Scientist: The target is Ribonuclease P protein component 1.

Target sequence: MTLTAQNLVRHELTGMEVEVVISKDPNKIGIKGVVVEESKNLLTIKTSKNETKIPKKECVFRFKLGGQKIDINGEKLVGRPEDRIKR

Starting minibinder sequence: DVPDDTEEAAAFLRRALRRLSARDRRALEISIEEYVREVRANPGAAYPVQLLLGDVIFAIEERNGGAYVLAEADGETYRVSAERMLRLLREQ

Structure prediction before any mutation:
């Protein structure tokens, strides 16, 4: 299945390569890694050095998928995966 | 096919950009600037980019050696050059 910006909001994010492009907290900008866990309001991103929990609402995320990049305002990603998949 | 850089496209895009938050407009600006640099450095090899910002879908693509931005909202799609889109963004 080819992911698009529209269907990504209804997809499980665990396993995806991600980068924080914009954040209210400037210390979070540039955090890059793989999503290892998500909750209603947080993504857990495993970087090369650690795991960090990033609030979905405060960030714009870049997902790298199959030779393309998808930037999504994290407000669109709020919700547990099972709830977003049903939308 | 979608017309390039029309006055219709500019009017539509000004309205669409006003619907975005400052954060979303900044994210779009950053992505366009990065894409322009990528096209310049690696002509013909730049990966396409999609963005979902507010209720607008943007795509950045290489066309005829230049970078272009498509915007889709309300069932309409418009394309402008990356340079024109950056100018519109900076008007905000």
């Amino acid at each position: 299945m080819t992911l698009t910006a529209q269907n990504l909001v209804r997809h499980e994010l665990t396993g995806m390569e991600v980068e924080v492009v914009i954040s209210k907290d400037p210390n979070k900008i540039g955090i890059k890694g793989v999503v290892v866990e998500e909750s209603k309001n947080l993504l857990t991103i495993k970087t090369s050095k650690n795991e960090t929990k990033i609030p979905k609402k405060e960030c714009v995320f870049r997902f790298k998928l199959g030779g393309q990049k998808i930037d999504i305002n994290g407000e669109k990603l709020v919700g547990r995966p099972e709830d977003r998949i049903k939308r | 096919d979608v017309p390039d850089d029309t006055e219709e496209a500019a009017a539509f895009l000004r309205r669409a950009l006003r619907r975005l938050s400052a954060r979303d407009r900044r994210a779009l600006e950053i992505s366009i600037e990065e894409y322009v640099r990528e096209v310049r450095a690696n002509p013909g090899a730049a990966y396409p980019v999609q963005l979902l910002l507010g209720d607008v879908i943007f795509a950045i693509e290489e066309r005829n050696g230049g970078a272009y931005v498509l915007a889709e909202a309300d069932g309409e799609t418009y394309r402008v050059s990356a340079e024109r889109m950056l100018r519109l963004l900076r008007e905000q």

All structures and binding effects discussed here are computed rather than measured.

In the first round, what does changing the binder's Glu34 to Leu do?

Colleague: It is expected to hurt. The replacement puts a hydrophobic side chain in place of a negative charge on helix 2. Neither version can be placed reliably on the target, so contacts can't explain the drop.

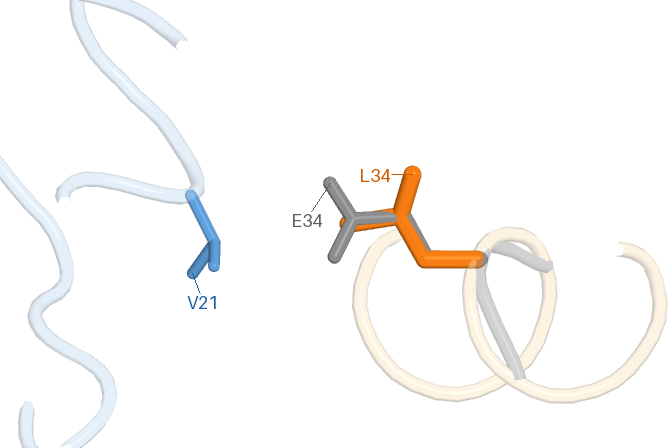
Glu34 to Leu near target Val21, with the old binder laid onto the new pose, the old side chain gray, the new one orange and target residues blue. These views use one predicted model apiece and draw its polar contacts as dashes; only those that persist from model to model count as bonds in the text.

Scientist: What about Gly54 to Glu, in a binder loop?

Colleague: Predicted binding is reduced. Glycine allows backbone shapes that glutamate adopts less easily, which might matter in a loop, but the binding arrangement is uncertain both before and after.

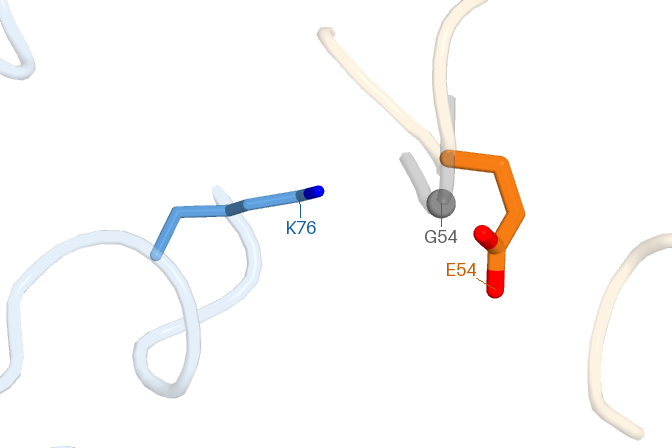
Gly54 to Glu, with target Lys76.

Scientist: And Ile57 to Tyr, on the binder's strand 2?

Colleague: That is computed to be unfavorable. A branched aliphatic side chain becomes a larger aromatic one, again without a dependable model of either complex to interpret. The starting design remains the running best.

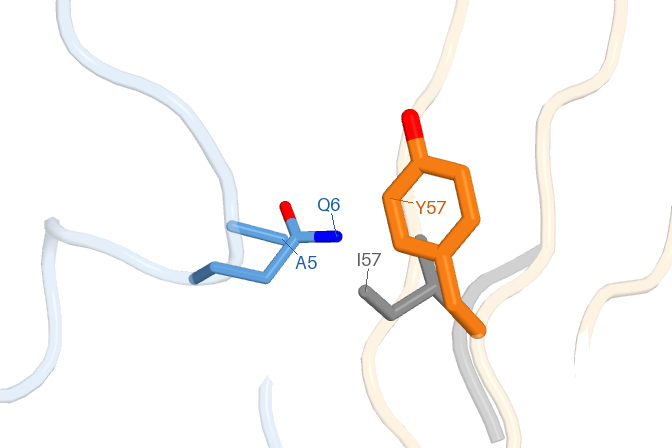
Ile57 to Tyr, with target Ala5 and Gln6.

Scientist: How does Arg23 to Leu, on the binder's helix 2, fare?

Colleague: Predicted binding is greatly improved, and this becomes the running best. With arginine the binder has no well-defined placement; with leucine it settles, and Leu23 rests against the target's Ile22, Ser23, Cys59 and Val60. That largely nonpolar patch probably suits a compact hydrophobic side chain better than a long, charged one that is costly to bury.

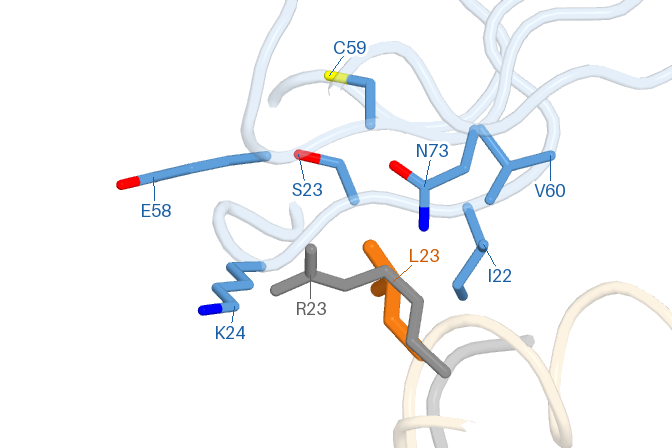
Arg23 to Leu, with target residues including Ile22, Ser23, Cys59 and Val60.

Scientist: With Leu23 kept, what does the binder's Ala45 to Glu do?

Colleague: It is predicted to be neutral, and isn't carried forward. Neither residue at this loop position makes a lasting contact with the target, which may be why the added charge matters little.

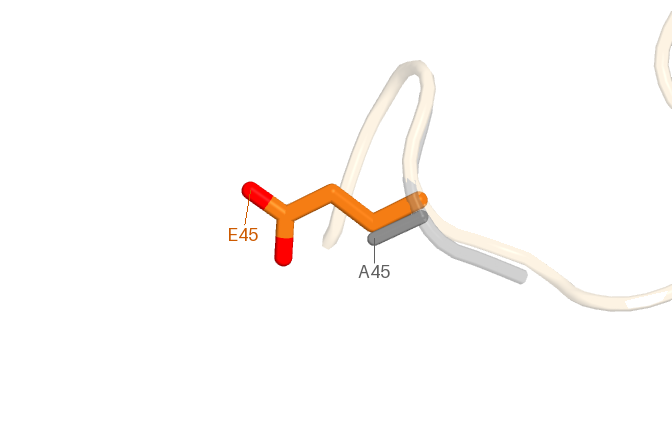
Ala45 to Glu, with no target residue close enough to draw.

Scientist: What about Leu51 to Phe, on the binder's strand 1?

Colleague: The modelled interaction gets much weaker. Leu51 lies against the target's Asp71, whereas with phenylalanine the binder can no longer be positioned with confidence. The rigid ring may be too bulky where the binder and target strands meet.

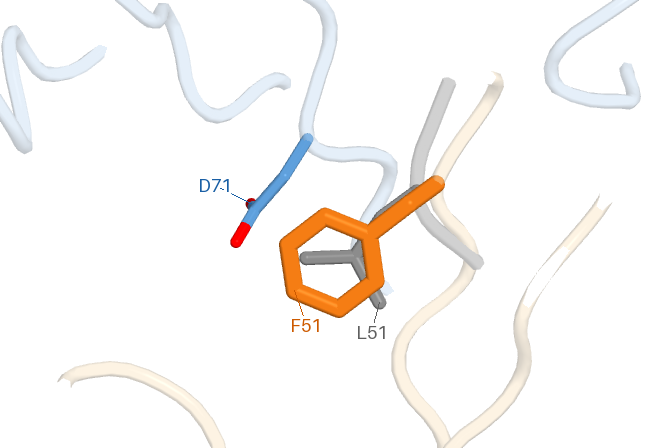
Leu51 to Phe, with target Asp71.

Scientist: And the same replacement next door, Leu52 to Phe?

Colleague: Predicted binding is essentially unchanged, so leucine stays. Leu52 forms backbone hydrogen bonds with the target's Asp71 and Asn73 and touches its Ile72 and Lys76. Phenylalanine keeps all that and also reaches target Ala5. Neighboring side chains on a strand point in opposite directions, so position 52 may have room that position 51 lacks.

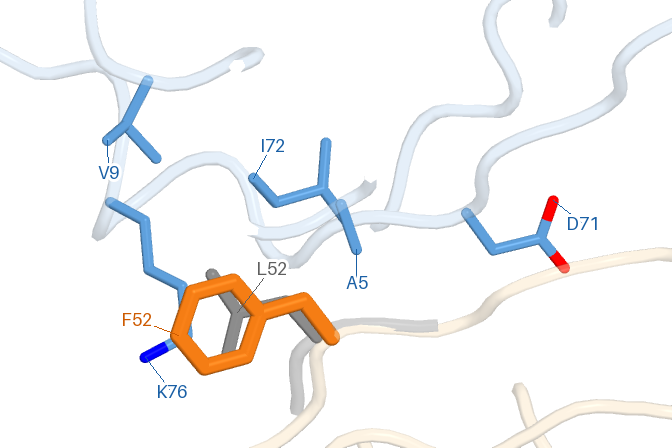
Leu52 to Phe, with target Ala5, Val9, Asp71, Ile72 and Lys76.

Scientist: Back on the binder's helix 2, what comes of Arg26 to Lys?

Colleague: It is computed to be neutral, and Arg26 is retained. Both long, positive side chains lean on the target's Ile22, so they seem interchangeable. Binder Leu52 loses touch with target Ile72, at no evident cost.

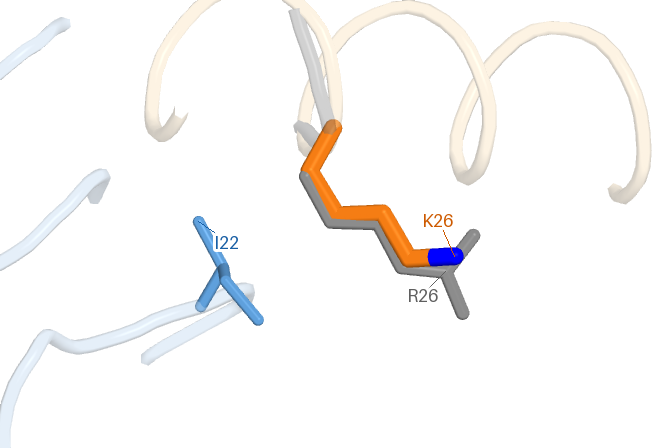
Arg26 to Lys, with target Ile22.

Scientist: What happens with the binder's Leu23 to His?

Colleague: That is predicted to be strongly deleterious. Leucine's fit against the target's Ile22, Ser23, Cys59 and Val60 gives way to an uncertain placement of the whole binder. Histidine and arginine are both more polar than leucine and differently shaped, which suggests this patch prefers an aliphatic side chain.

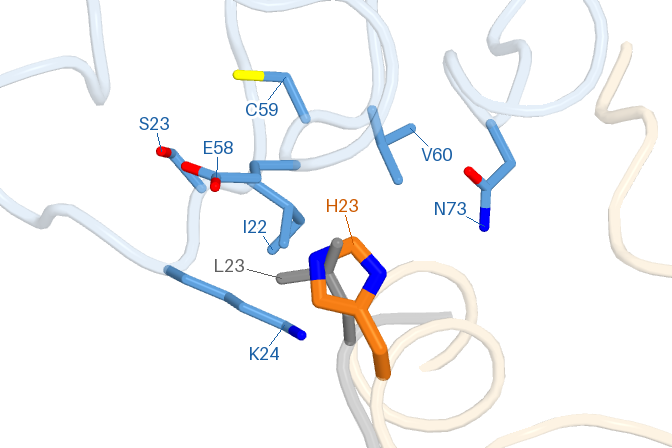
Leu23 to His, with target residues including Ile22, Ser23, Cys59 and Val60.

Scientist: And the binder's Arg26 to Leu?

Colleague: It is expected to hurt. Leucine touches the target's Ile22 just as arginine does, so the contacts don't explain it. Since lysine is tolerated, length or positive charge may be what counts here.

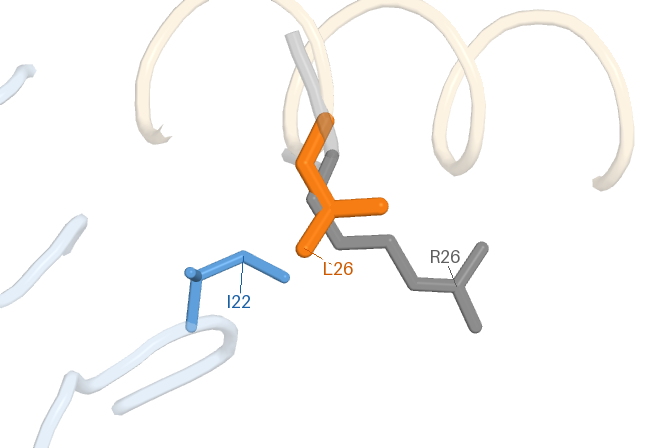
Arg26 to Leu, with target Ile22.

Scientist: A turn along that helix, what does Ile30 to Ser do?

Colleague: The modelled interaction stays about the same, and the running best stands. Ile30 sits against the target's Val21, while the small, polar serine only grazes target Ile22. Elsewhere, binder Ala27 gains contact with Ile22, and binder Leu52 and Leu53 lose theirs with target Ile72 and Val60, respectively. Isoleucine apparently contributes little here.

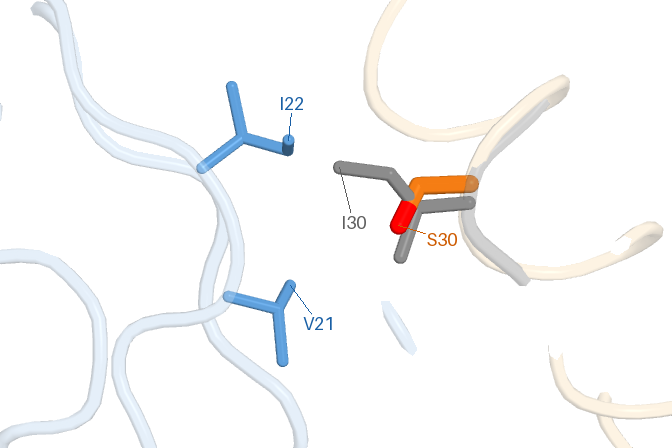
Ile30 to Ser, with target Val21 and Ile22.

Scientist: How about Leu53 to Val, on the binder's strand 1?

Colleague: Predicted binding is reduced. Leucine reaches the target's Val60; valine loses that contact and merely brushes target Asn73. Although valine generally suits strands, it is probably too short to reach this hydrophobic surface.

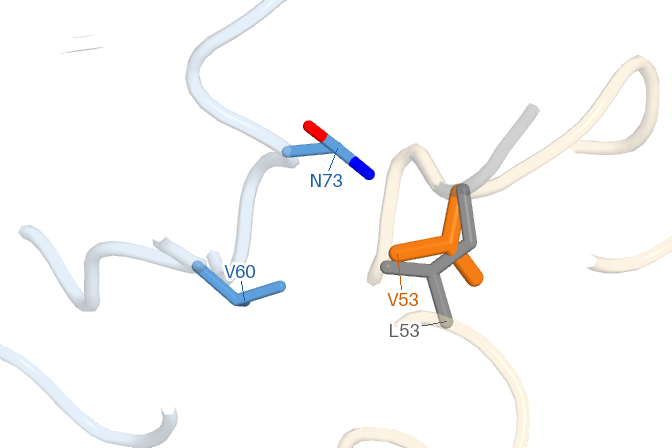
Leu53 to Val, with target Val60 and Asn73.

Scientist: What does the round with the binder's Leu52 to Ile show?

Colleague: The replacement is computed to be highly unfavorable, and the contacts don't reveal why. The backbone bonds to target Asp71 and Asn73 persist, as does packing with Ile72 and Lys76. Binder Ile52 and Gln50 even gain packing against target Ala5, and binder Leu23 against target Glu58. Unlike leucine and phenylalanine, isoleucine branches right beside the backbone, which might cause strain here.

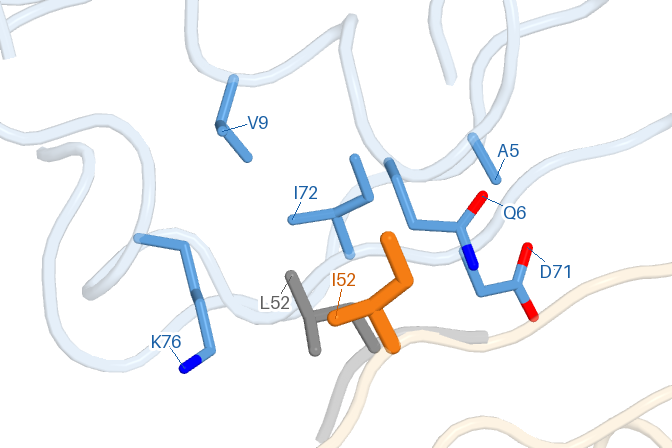
Leu52 to Ile, with target residues including Ala5, Asp71, Ile72 and Lys76.

Scientist: And Tyr47 to Glu, in a binder loop?

Colleague: That is expected to help, and Glu47 joins Leu23 in the running best. Both side chains rest against the target's Gly67, so no new contact accounts for the gain. A negative charge may suit the neighborhood of target Lys69, though no salt bridge from Glu47 appears.

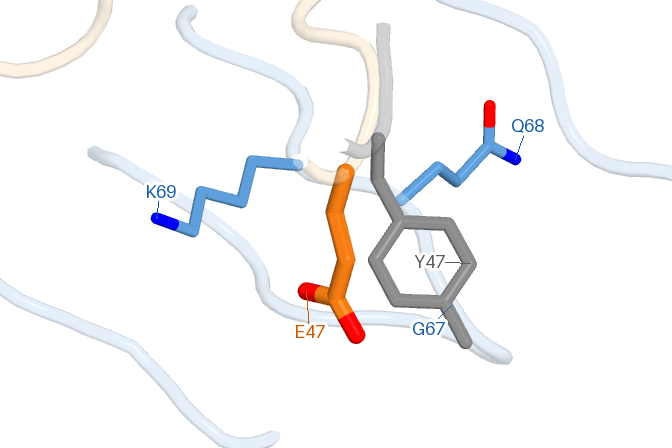
Tyr47 to Glu, with target Gly67, Gln68 and Lys69.

Scientist: On that background, what about the binder's Ile30 to Trp?

Colleague: The modelled interaction gets stronger, making this the running best. Isoleucine here touches the target's Val21 and Ile22; tryptophan keeps both and extends to its Arg62. Binder Ala27 gains contact with Ile22, while binder Ser31 loses its hydrogen bond to Arg62 and binder Leu53 parts from target Val60. Since shrinking to serine changes little, the large ring probably helps by covering surface that neither smaller residue reaches.

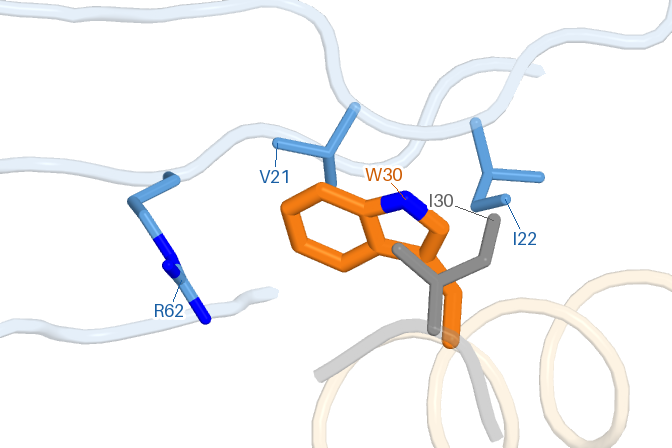
Ile30 to Trp, with target Val21, Ile22 and Arg62.

Scientist: What does Val49 to Thr do, on the binder's strand 1?

Colleague: It is predicted to be neutral, so Val49 stays. The two have similar shapes, and both lie against the target's Lys69. A salt bridge appears between binder Glu34 and that lysine, without a net computed benefit.

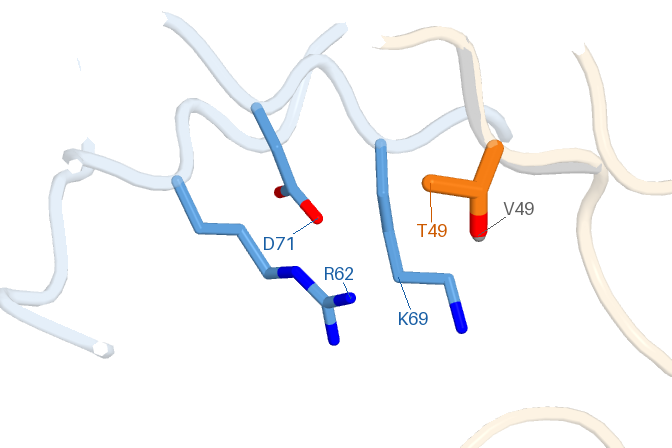
Val49 to Thr, with target Arg62, Lys69 and Asp71.

Scientist: And Gln50 to Leu, on the same strand?

Colleague: Predicted binding is reduced. Glutamine hydrogen-bonds to the target's Gln68 and the backbone of its Ala5. Leucine keeps the backbone pairing with target Lys69 and Asp71 and touches Ala5, but its side chain can't hydrogen-bond, which likely explains the drop. Binder Ile57 also loses contact with target Gln6, while binder Glu34 gains a salt bridge to Lys69.

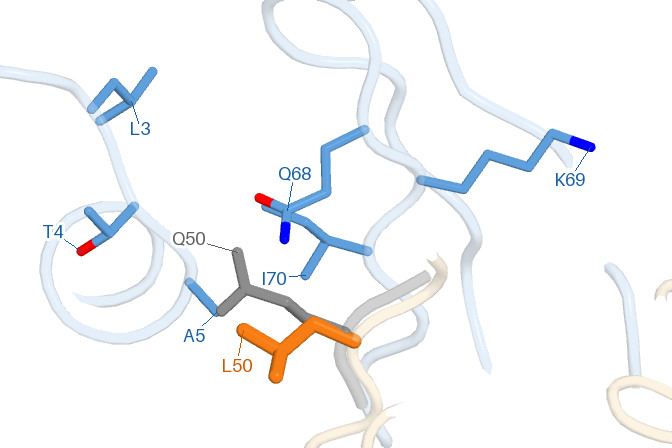
Gln50 to Leu, with target residues including Ala5, Gln68 and Lys69.

Scientist: Which design ranks best overall?

Colleague: The one carrying Arg23 to Leu, Tyr47 to Glu and Ile30 to Trp. Its predicted binding is far better than the starting design's, and its interface is modelled with confidence.

Its sequence: DVPDDTEEAAAFLRRALRRLSALDRRALEWSIEEYVREVRANPGAAEPVQLLLGDVIFAIEERNGGAYVLAEADGETYRVSAERMLRLLREQ

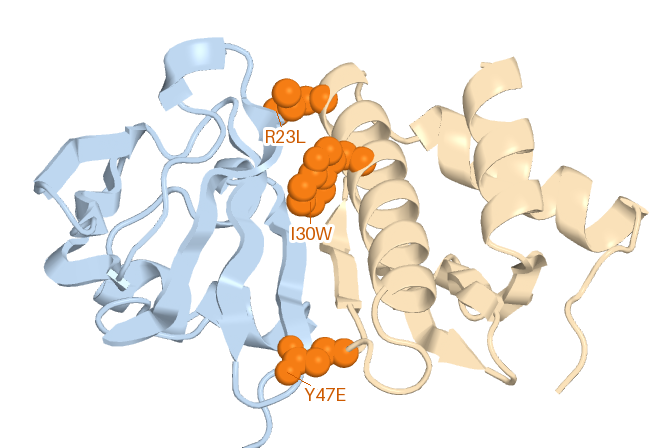
The whole final complex, with the target pale blue, the binder pale orange and the changed side chains, Leu23, Trp30 and Glu47, as orange spheres.

Scientist: So what does this target want from a binder?

Colleague: The predictions favor a helix covering the target's Val21, Ile22, Cys59 and Val60, alongside a strand paired with the backbone of its Lys69, Asp71 and Asn73.

On the binder's helix, they favor leucine at 23 above all, a large aromatic at 30, and a long, positive side chain at 26. In the best design, binder Asp24 and Ser31 also hydrogen-bond to target Asn73 and Asp71, respectively, and binder Glu34 forms a salt bridge with target Arg62.

Along the binder's strand, they favor hydrogen-bonding glutamine at 50 and leucines at 51 through 53, with glutamate at 47 in the preceding loop. Threonine at 49 and phenylalanine at 52 are tolerated.

The predictions weigh most heavily against arginine or histidine at binder position 23, phenylalanine at 51 and isoleucine at 52. They also disfavor leucine at 26 or 50 and valine at 53, and, with no reliable structure to explain it, leucine at 34, glutamate at 54 and tyrosine at 57. Added hydrophobic bulk is expected to help only where its shape fits and it doesn't replace a useful polar side chain.